Engineer: The target is a CENP-V/GFA domain-containing protein from Gammaproteobacteria.

Target sequence: MQTTTGTSPGGNCLCGSCLCGAVTVEIQLPQPASAYAPRRCDCDFCTSRNLQYLSDAKGQLQIHSSRPLQRLRQGSAQAEFLACSQCQTIVAVCYREAEICVGAVNASLLKPGSPFAEAVTVQPRLLAADTKTERWKQLWTPLVVEEGE

Starting minibinder: GILLAILQIIRLIITTIREIIRAIRRAIKTIKKNKNNPNLVELAIRYLPLLIRSKIRRLRRKIRRTIRRAIREIKKKKKKQ

Predicted starting complex, target first:
């Protein structure tokens, strides 16, 4: 029996959580999971944690946590990694500018109805700082973090 | 009591309305300040509805908690009688 997840006009909704369940993530995407290739950074921080990132600038990303999230910075420190304060699972990376937040969710935490496309390796550390933030504003997903509730 | 829960809910709604008005004002300020950057203007416009929906979800959760708390207090009083 096929369970119809209510696809709202304009997208597909994927949900997930950190390992302990205290932090939940939800991303609404304009296309099905098979249209997305998660991005894998080849730096030591990301490879040691098997991090894969998924985003769509036309989507919506929501993170809910009853406790404050742990925030980590790496490399040039322009973006923050958001982690559960209980289990240290990294749930997303985010960037804030002009009262706006965009982010990319850890795709390994999501439960898609169909598989993602094959992940691709990227090397964002090779880009200049201004190039990276412009890339993030173009590629990452508008993000709201609801924490401390 | 029930009256205190109702007053708390009214306070939560008023607070949320104020937060939404502030979010709209900040978005307008961002658009005016950055009108020569169309990518940032477009992002600010798309971000505002997401932010407003999030504030409404937070309000719903707070109202639910307030109601649950009030019900627990009523049940506690019945058990002690």
């Amino acid at each position: 029996m096929q369970t119809t997840t209510g696809t709202s006009p304009g997208g597909n909704c994927l949900c997930g959580s950190c390992l302990c369940g205290a932090v939940t993530v939800e991303i609404q995407l304009p296309q099905p999971a098979s249209a997305y290739a998660p991005r894998r950074c080849d730096c030591d921080f990301c490879t040691s944690r098997n991090l894969q990132y998924l985003s769509d600038a036309k989507g919506q990303l929501q993170i809910h946590s009853s406790r404050p999230l742990q925030r980590l910075r790496q490399g040039s420190a322009q973006a923050e990694f958001l982690a559960c304060s209980q289990c240290q699972t990294i749930v997303a990376v985010c960037y804030r500018e002009a009262e706006i937040c965009v982010g990319a969710v850890n795709a390994s935490l999501l439960k898609p109805g169909s598989p993602f496309a094959e992940a691709v390796t990227v090397q964002p550390r090779l880009l200049a700082a201004d190039t990276k933030t412009e890339r993030w504003k173009q590629l990452w997903t508008p993000l709201v973090v609801e924490e401390g509730e | 009591g029930i009256l205190l829960a109702i007053l708390q809910i009214i306070r939560l709604i008023i607070t949320t309305i104020r937060e939404i008005i502030r979010a709209i004002r900040r978005a307008i300020k961002t658009i005016k300040k950055n009108k020569n950057n169309p990518n940032l203007v477009e992002l600010a416009i798309r971000y505002l509805p997401l932010l407003i929906r999030s504030k409404i979800r937070r309000l719903r959760r707070k109202i639910r908690r307030t109601i649950r708390r009030a019900i627990r207090e009523i049940k506690k009083k019945k058990k002690k009688q």

Analyst: All structures, and all verdicts on binding, are computed rather than measured.

Engineer: On the binder's second helix, Leu43 rests against the target's Ile100, Val102 and Lys137, while Arg65 grazes its Glu149. How would Leu43Val/Arg65Ala change engagement?

Analyst: Predicted engagement weakens sharply, so the parent sequence stays. No reliable bound arrangement emerges. Valine may be too short for that hydrophobic patch, though the swaps aren't separated.

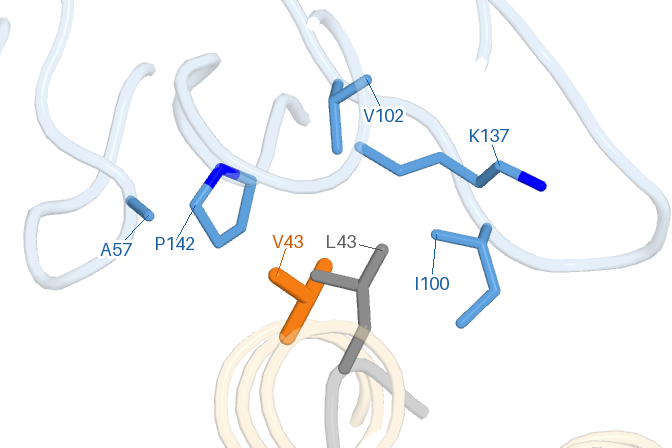
Leu43Val near the target's Ile100, Val102 and Lys137; close-ups show old side chains gray, new ones orange and target residues blue. Only one of the repeated predictions is pictured each time, with dashes for its possible hydrogen bonds; the description keeps to bonds found in a majority of the models.

Engineer: The binder's Leu50 covers the target's Gln60, Pro142, Leu143 and Val144. Arg57 hydrogen-bonds to Gln62 and pairs with Glu146. What would you anticipate from Leu50Phe/Arg57Gln?

Analyst: A predicted improvement, and this becomes the parent sequence. Phe50 keeps leucine's contacts and adds Gln62, while Gln57 only brushes Gln62. The broader ring plausibly covers these strands better, outweighing the lost salt bridge and a lost hydrogen bond from binder Thr30.

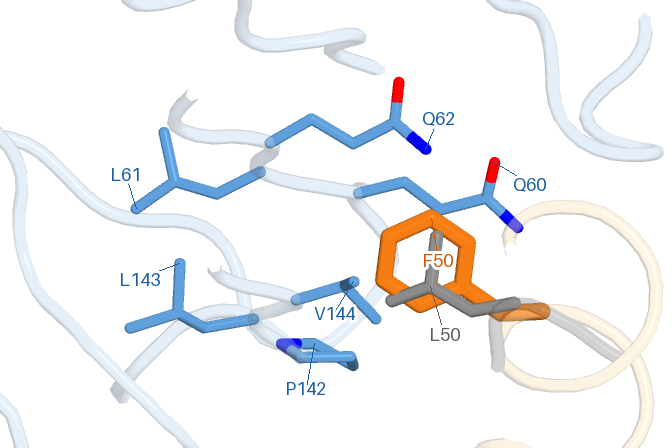
Leu50Phe beside the target's Gln60, Gln62 and Pro142 to Val144.

Engineer: Arg26, on the binder's first helix, forms a salt bridge with the target's loop residue Glu99, and Leu43 sits on the Ile100 patch. Should Arg26Lys/Leu43Met be avoided?

Analyst: Yes, modelled binding drops steeply. Lys26 touches Glu99 without the bridge, Met43 misses Val102, and binder Arg46 loses its hydrogen bond to Ala57. Either swap could be responsible.

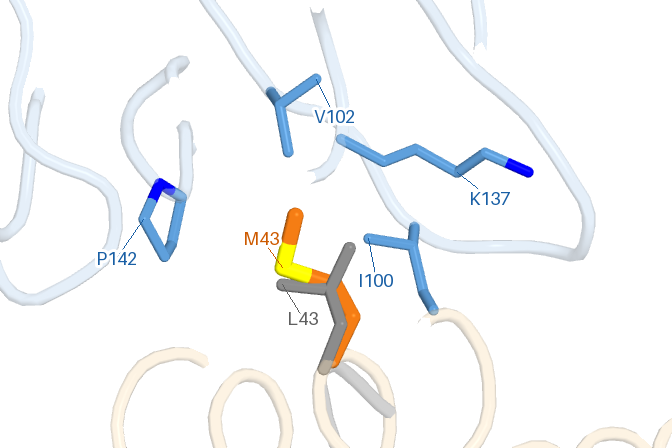
Leu43Met with the target's Ile100, Val102 and Lys137.

Engineer: The binder's Phe50 spans the target's strands, and Arg53 just reaches Gln60. How would Phe50Ile/Arg53Lys affect engagement?

Analyst: It weakens in the prediction. Ile50 retains only Gln60 and Pro142, while Lys53 hydrogen-bonds to the target's Gln28. Binder Leu51 picks up Val144, but that probably can't replace the ring's coverage.

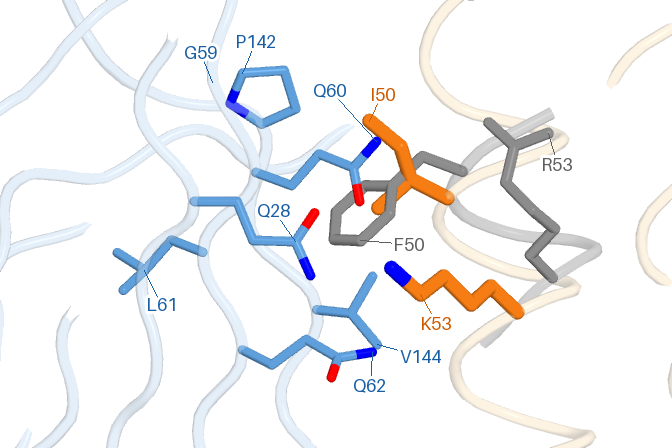
Phe50Ile/Arg53Lys near the target's Gln28, Gln60 and Pro142.

Engineer: The binder's Gln57 and Lys62 lightly touch the target's Gln62 and Glu149, respectively. What would you expect from Gln57Leu/Lys62Tyr?

Analyst: A computed decline. Neither new residue holds a lasting contact, binder Phe50 loses Gln62, and Ser54 loses its hydrogen bond to Glu146. This polar edge may offer greasier side chains little to grip.

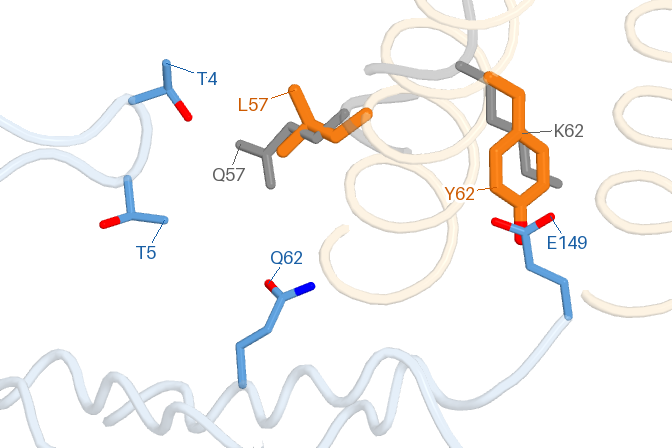
Gln57Leu/Lys62Tyr with the target's Gln62 and Glu149.

Engineer: The binder's Arg61 pairs with the target's Glu146, and Phe50 lies across Pro142 to Val144. Should Phe50Tyr/Arg61Ile be avoided?

Analyst: Yes, predicted binding falls heavily, and the binder has no dependable placement. Isoleucine can't form the salt bridge, and tyrosine's hydroxyl may fit poorly against the strands.

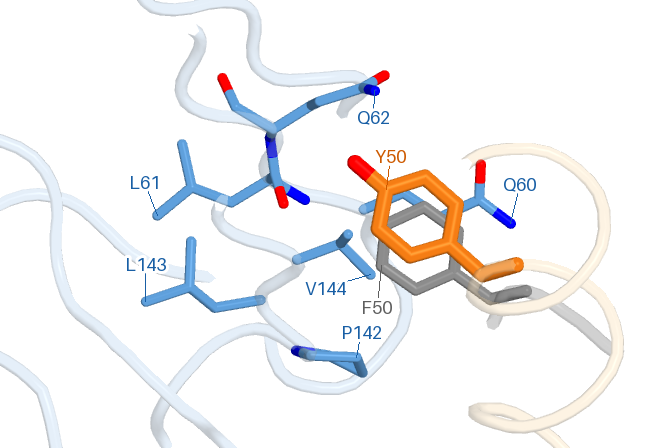
Phe50Tyr beside the target's Gln60, Gln62 and Pro142 to Val144.

Engineer: The binder's Ser54 hydrogen-bonds to the target's Gln62 and Glu146 and touches Val144, while Arg53 skims Gln60. What does Arg53Lys/Ser54Val do to engagement?

Analyst: It strengthens predicted engagement, and both swaps enter the parent sequence. Lys53 hydrogen-bonds to Gln60, and Val54 nestles against Gln62 and Val144. Extra nonpolar contact may repay serine's lost bonds. Lys53 also appeared in a weaker candidate, so its own value is unclear.

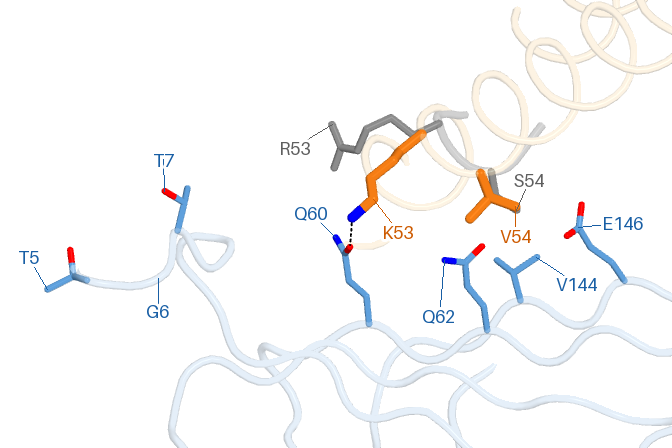
Arg53Lys/Ser54Val with the target's Gln60, Gln62, Val144 and Glu146.

Engineer: The binder's Arg46 hydrogen-bonds to the backbone of the target's Ala57, a helical turn from Phe50 on the strands. What would you anticipate from Arg46Val/Phe50Tyr?

Analyst: A large predicted decline, with no trustworthy complex. Valine's side chain can't make that bond, and Tyr50 is again a suspect.

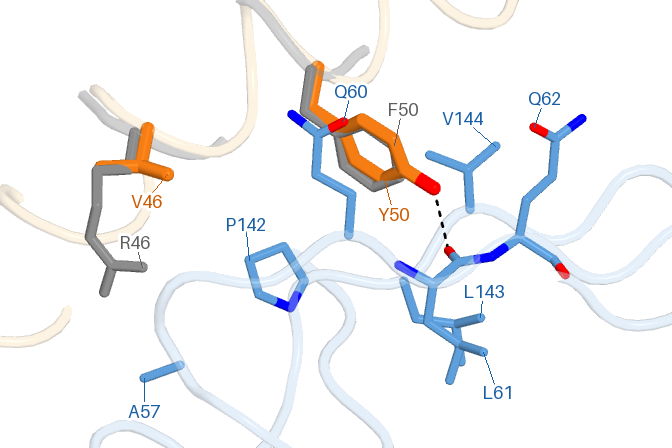
Arg46Val/Phe50Tyr near the target's Ala57, Gln60 and Pro142.

Engineer: The binder's Leu40 touches the target's Glu97. Tyr47 lies against Ile100, Cys101 and Pro142 and hydrogen-bonds to the Leu143 backbone. Should Leu40Val/Tyr47Glu be avoided?

Analyst: Yes, computed binding drops drastically, and the docking is uncertain. Glu47 would put a charge on a largely nonpolar surface, a likely cost, though Val40 may contribute.

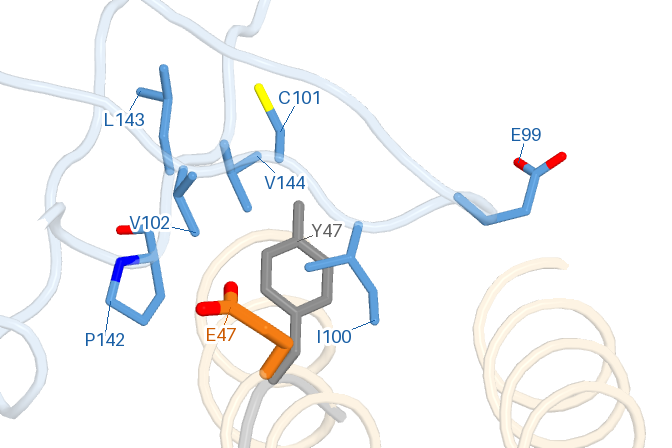
Tyr47Glu, laid onto the earlier design's pose, near the target's Ile100, Cys101, Pro142 and Leu143.

Engineer: With binder Arg46 bonded to the target's Ala57 and Gln57 brushing its Gln62, how would Arg46Met/Gln57His change engagement?

Analyst: Modelled engagement weakens. Neither replacement keeps a persistent contact, although binder Thr30 now meets Ala98. Losing arginine's backbone hydrogen bond is a plausible cause.

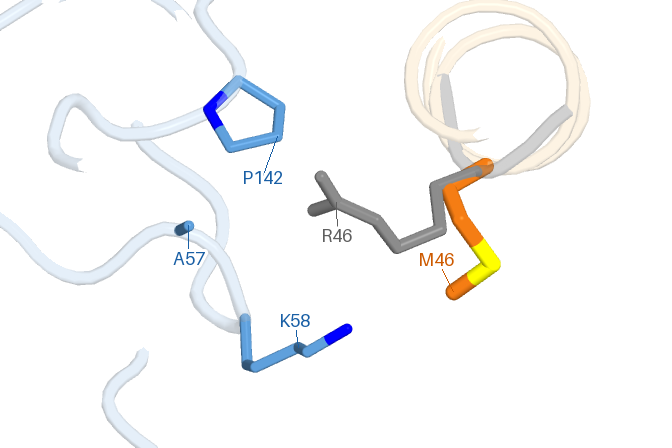
Arg46Met near the target's Ala57, Lys58 and Pro142.

Engineer: What would you expect from Arg46Met/Phe50Tyr, replacing the binder's link to Ala57 and its ring on the strands?

Analyst: A severe predicted decline, without a credible bound structure. Met46 still allowed docking in the previous candidate, whereas Tyr50 fails with every partner swap. That points toward the hydroxyl, perhaps through crowding or burial without a hydrogen-bond partner.

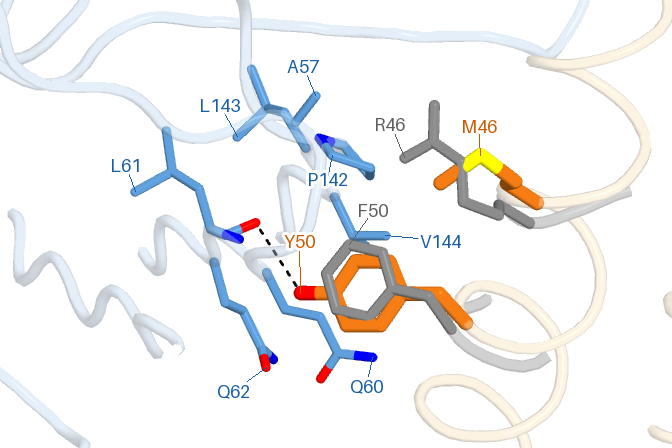
Arg46Met/Phe50Tyr with the target's Ala57, Gln60 and Pro142 to Val144.

Engineer: The binder's Tyr47 and Phe50 flank the target's Pro142, with Tyr47 bonded to the Leu143 backbone. Should Tyr47Phe/Phe50Asn be avoided?

Analyst: Yes, expected binding plunges, and no convincing arrangement remains. Phe47 lacks the hydroxyl for hydrogen bonding, and Asn50 is small and polar, so both anchors may suffer.

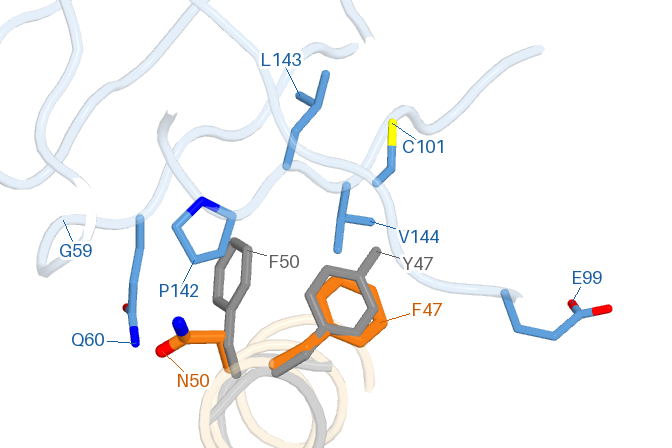
Tyr47Phe/Phe50Asn, laid onto the earlier design's pose, near the target's Gln60, Cys101, Pro142 and Leu143.

Engineer: The binder's Asn39 hydrogen-bonds to Glu134 on a target helix, while Glu42 has no regular partner. How would Asn39Gln/Glu42Asp affect engagement?

Analyst: Predicted engagement is essentially unchanged, so the parent sequence stands. Gln39 bonds to Gln138 instead, and Asp42 grazes Lys58. Binder Phe50 and Leu51 gain contact with Leu61 and Val144, respectively, without evident benefit. One peripheral hydrogen bond seems to replace another.

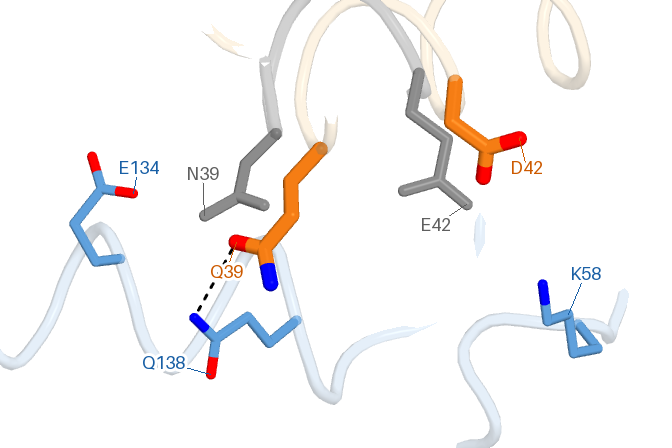
Asn39Gln/Glu42Asp with the target's Lys58, Glu134 and Gln138.

Engineer: The binder's Leu40 leans on the target's Glu97, and Ala44 scarcely reaches Ile100. What would you anticipate from Leu40Asn/Ala44Arg?

Analyst: A computed improvement, carried into the parent sequence. Asn40 hydrogen-bonds to Glu134 and contacts Lys137. Arg44 forms salt bridges with Glu97 and Glu99 and lies along Ile100, and binder Thr30 gains a hydrogen bond to Glu99. Matching these acidic residues probably outweighs Arg44's closeness to the positive Lys137, though the swaps share the credit.

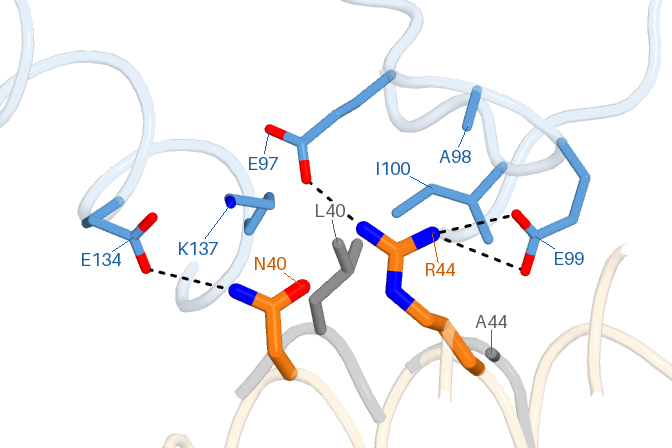
Leu40Asn/Ala44Arg among the target's Glu97, Glu99, Ile100, Glu134 and Lys137.

Engineer: The binder's Arg44 bridges those glutamates, and Val54 touches the target's Gln62, Val144 and Glu146. Should Arg44His/Val54Lys be avoided?

Analyst: Yes, predicted binding drops a long way. His44 hydrogen-bonds to Glu99 and touches Ile100, but both salt bridges go, as does binder Thr30's hold on Glu99. Lys54 bonds to Gln62, while binder Phe50 loses that residue. Shorter, mostly neutral histidine likely suits the acidic pair poorly, and lysine may crowd the ring.

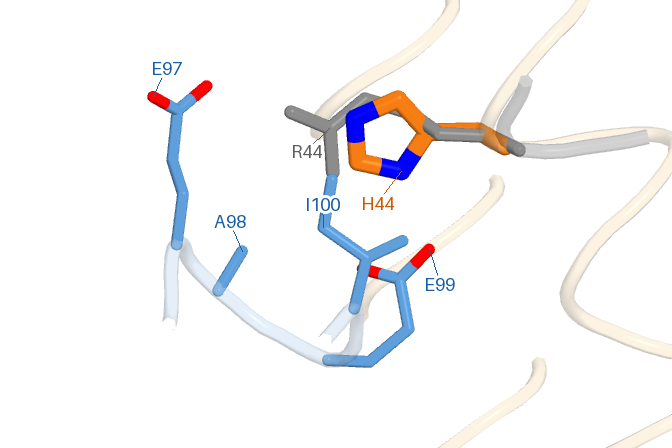
Arg44His with the target's Glu97, Ala98, Glu99 and Ile100.

Engineer: The binder's Tyr47 and Phe50 together cover the target's strands around Ile100, Pro142 and Gln60. How would Tyr47Met/Phe50Ile change engagement?

Analyst: It weakens in the model. Met47 keeps Ile100 and Cys101 but loses Pro142 and the Leu143 hydrogen bond, while Ile50 gives up Gln62 and Leu143. Binder Asn40 gains a bond to Glu97, but Arg44 loses its bridge there and Lys53 releases Gln60. These hydrophobic side chains apparently can't match the rings' coverage.

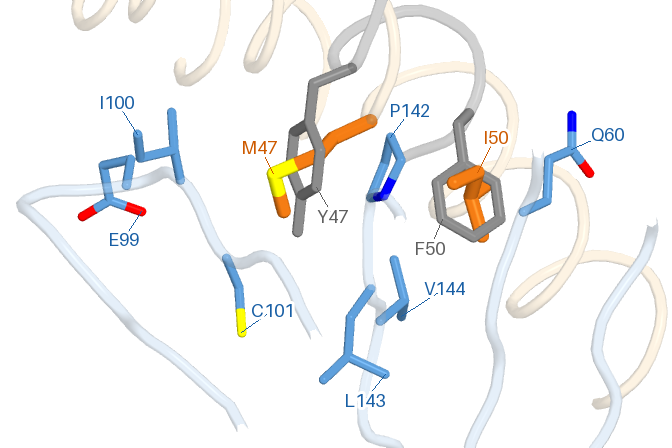
Tyr47Met/Phe50Ile near the target's Gln60, Ile100, Cys101 and Pro142 to Val144.

Engineer: Which design comes out best overall?

Analyst: The one carrying Leu40Asn/Ala44Arg/Leu50Phe/Arg53Lys/Ser54Val/Arg57Gln. It has a confidently modelled interface and is predicted to bind far better than the start.

Final sequence: GILLAILQIIRLIITTIREIIRAIRRAIKTIKKNKNNPNNVELRIRYLPFLIKVKIQRLRRKIRRTIRRAIREIKKKKKKQ

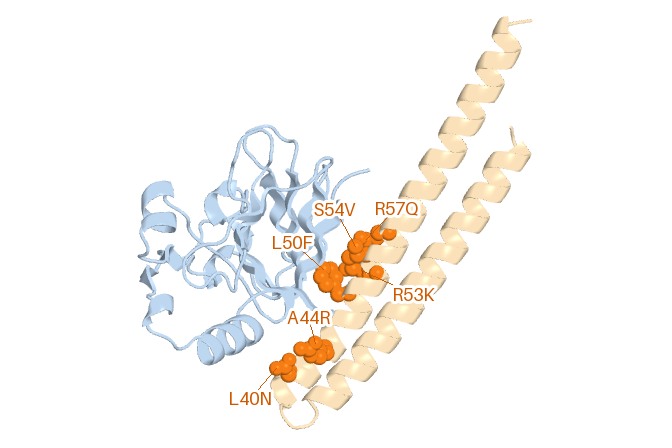
The whole final complex, target pale blue and binder pale orange, with side chains that differ from the start as orange spheres.

Engineer: What does this target want from a binder?

Analyst: The predictions favor a helix laying a hydrophobic stripe across the target's strands: Leu43 on Ile100 and Val102, Tyr47 on Cys101 and Pro142 with a hydrogen bond to the Leu143 backbone, Phe50 between Gln60 and Val144, and compact Val54 beside it.

Around that stripe, they favor polar partners: Arg44 for Glu97 and Glu99, Asn40 for Glu134, Arg46 for the Ala57 backbone, Lys53 for Gln60 and Arg61 for Glu146. On the binder's first helix, Arg26 and Thr30 meet Glu99, while positions 39 and 42 tolerate conservative changes.

They disfavor tyrosine or smaller side chains at 50, replacing Leu43 or Tyr47, removing the arginines at 44 or 46, and greasier residues at 57 and 62. Because the swaps all come in pairs, each single-position preference remains an inference.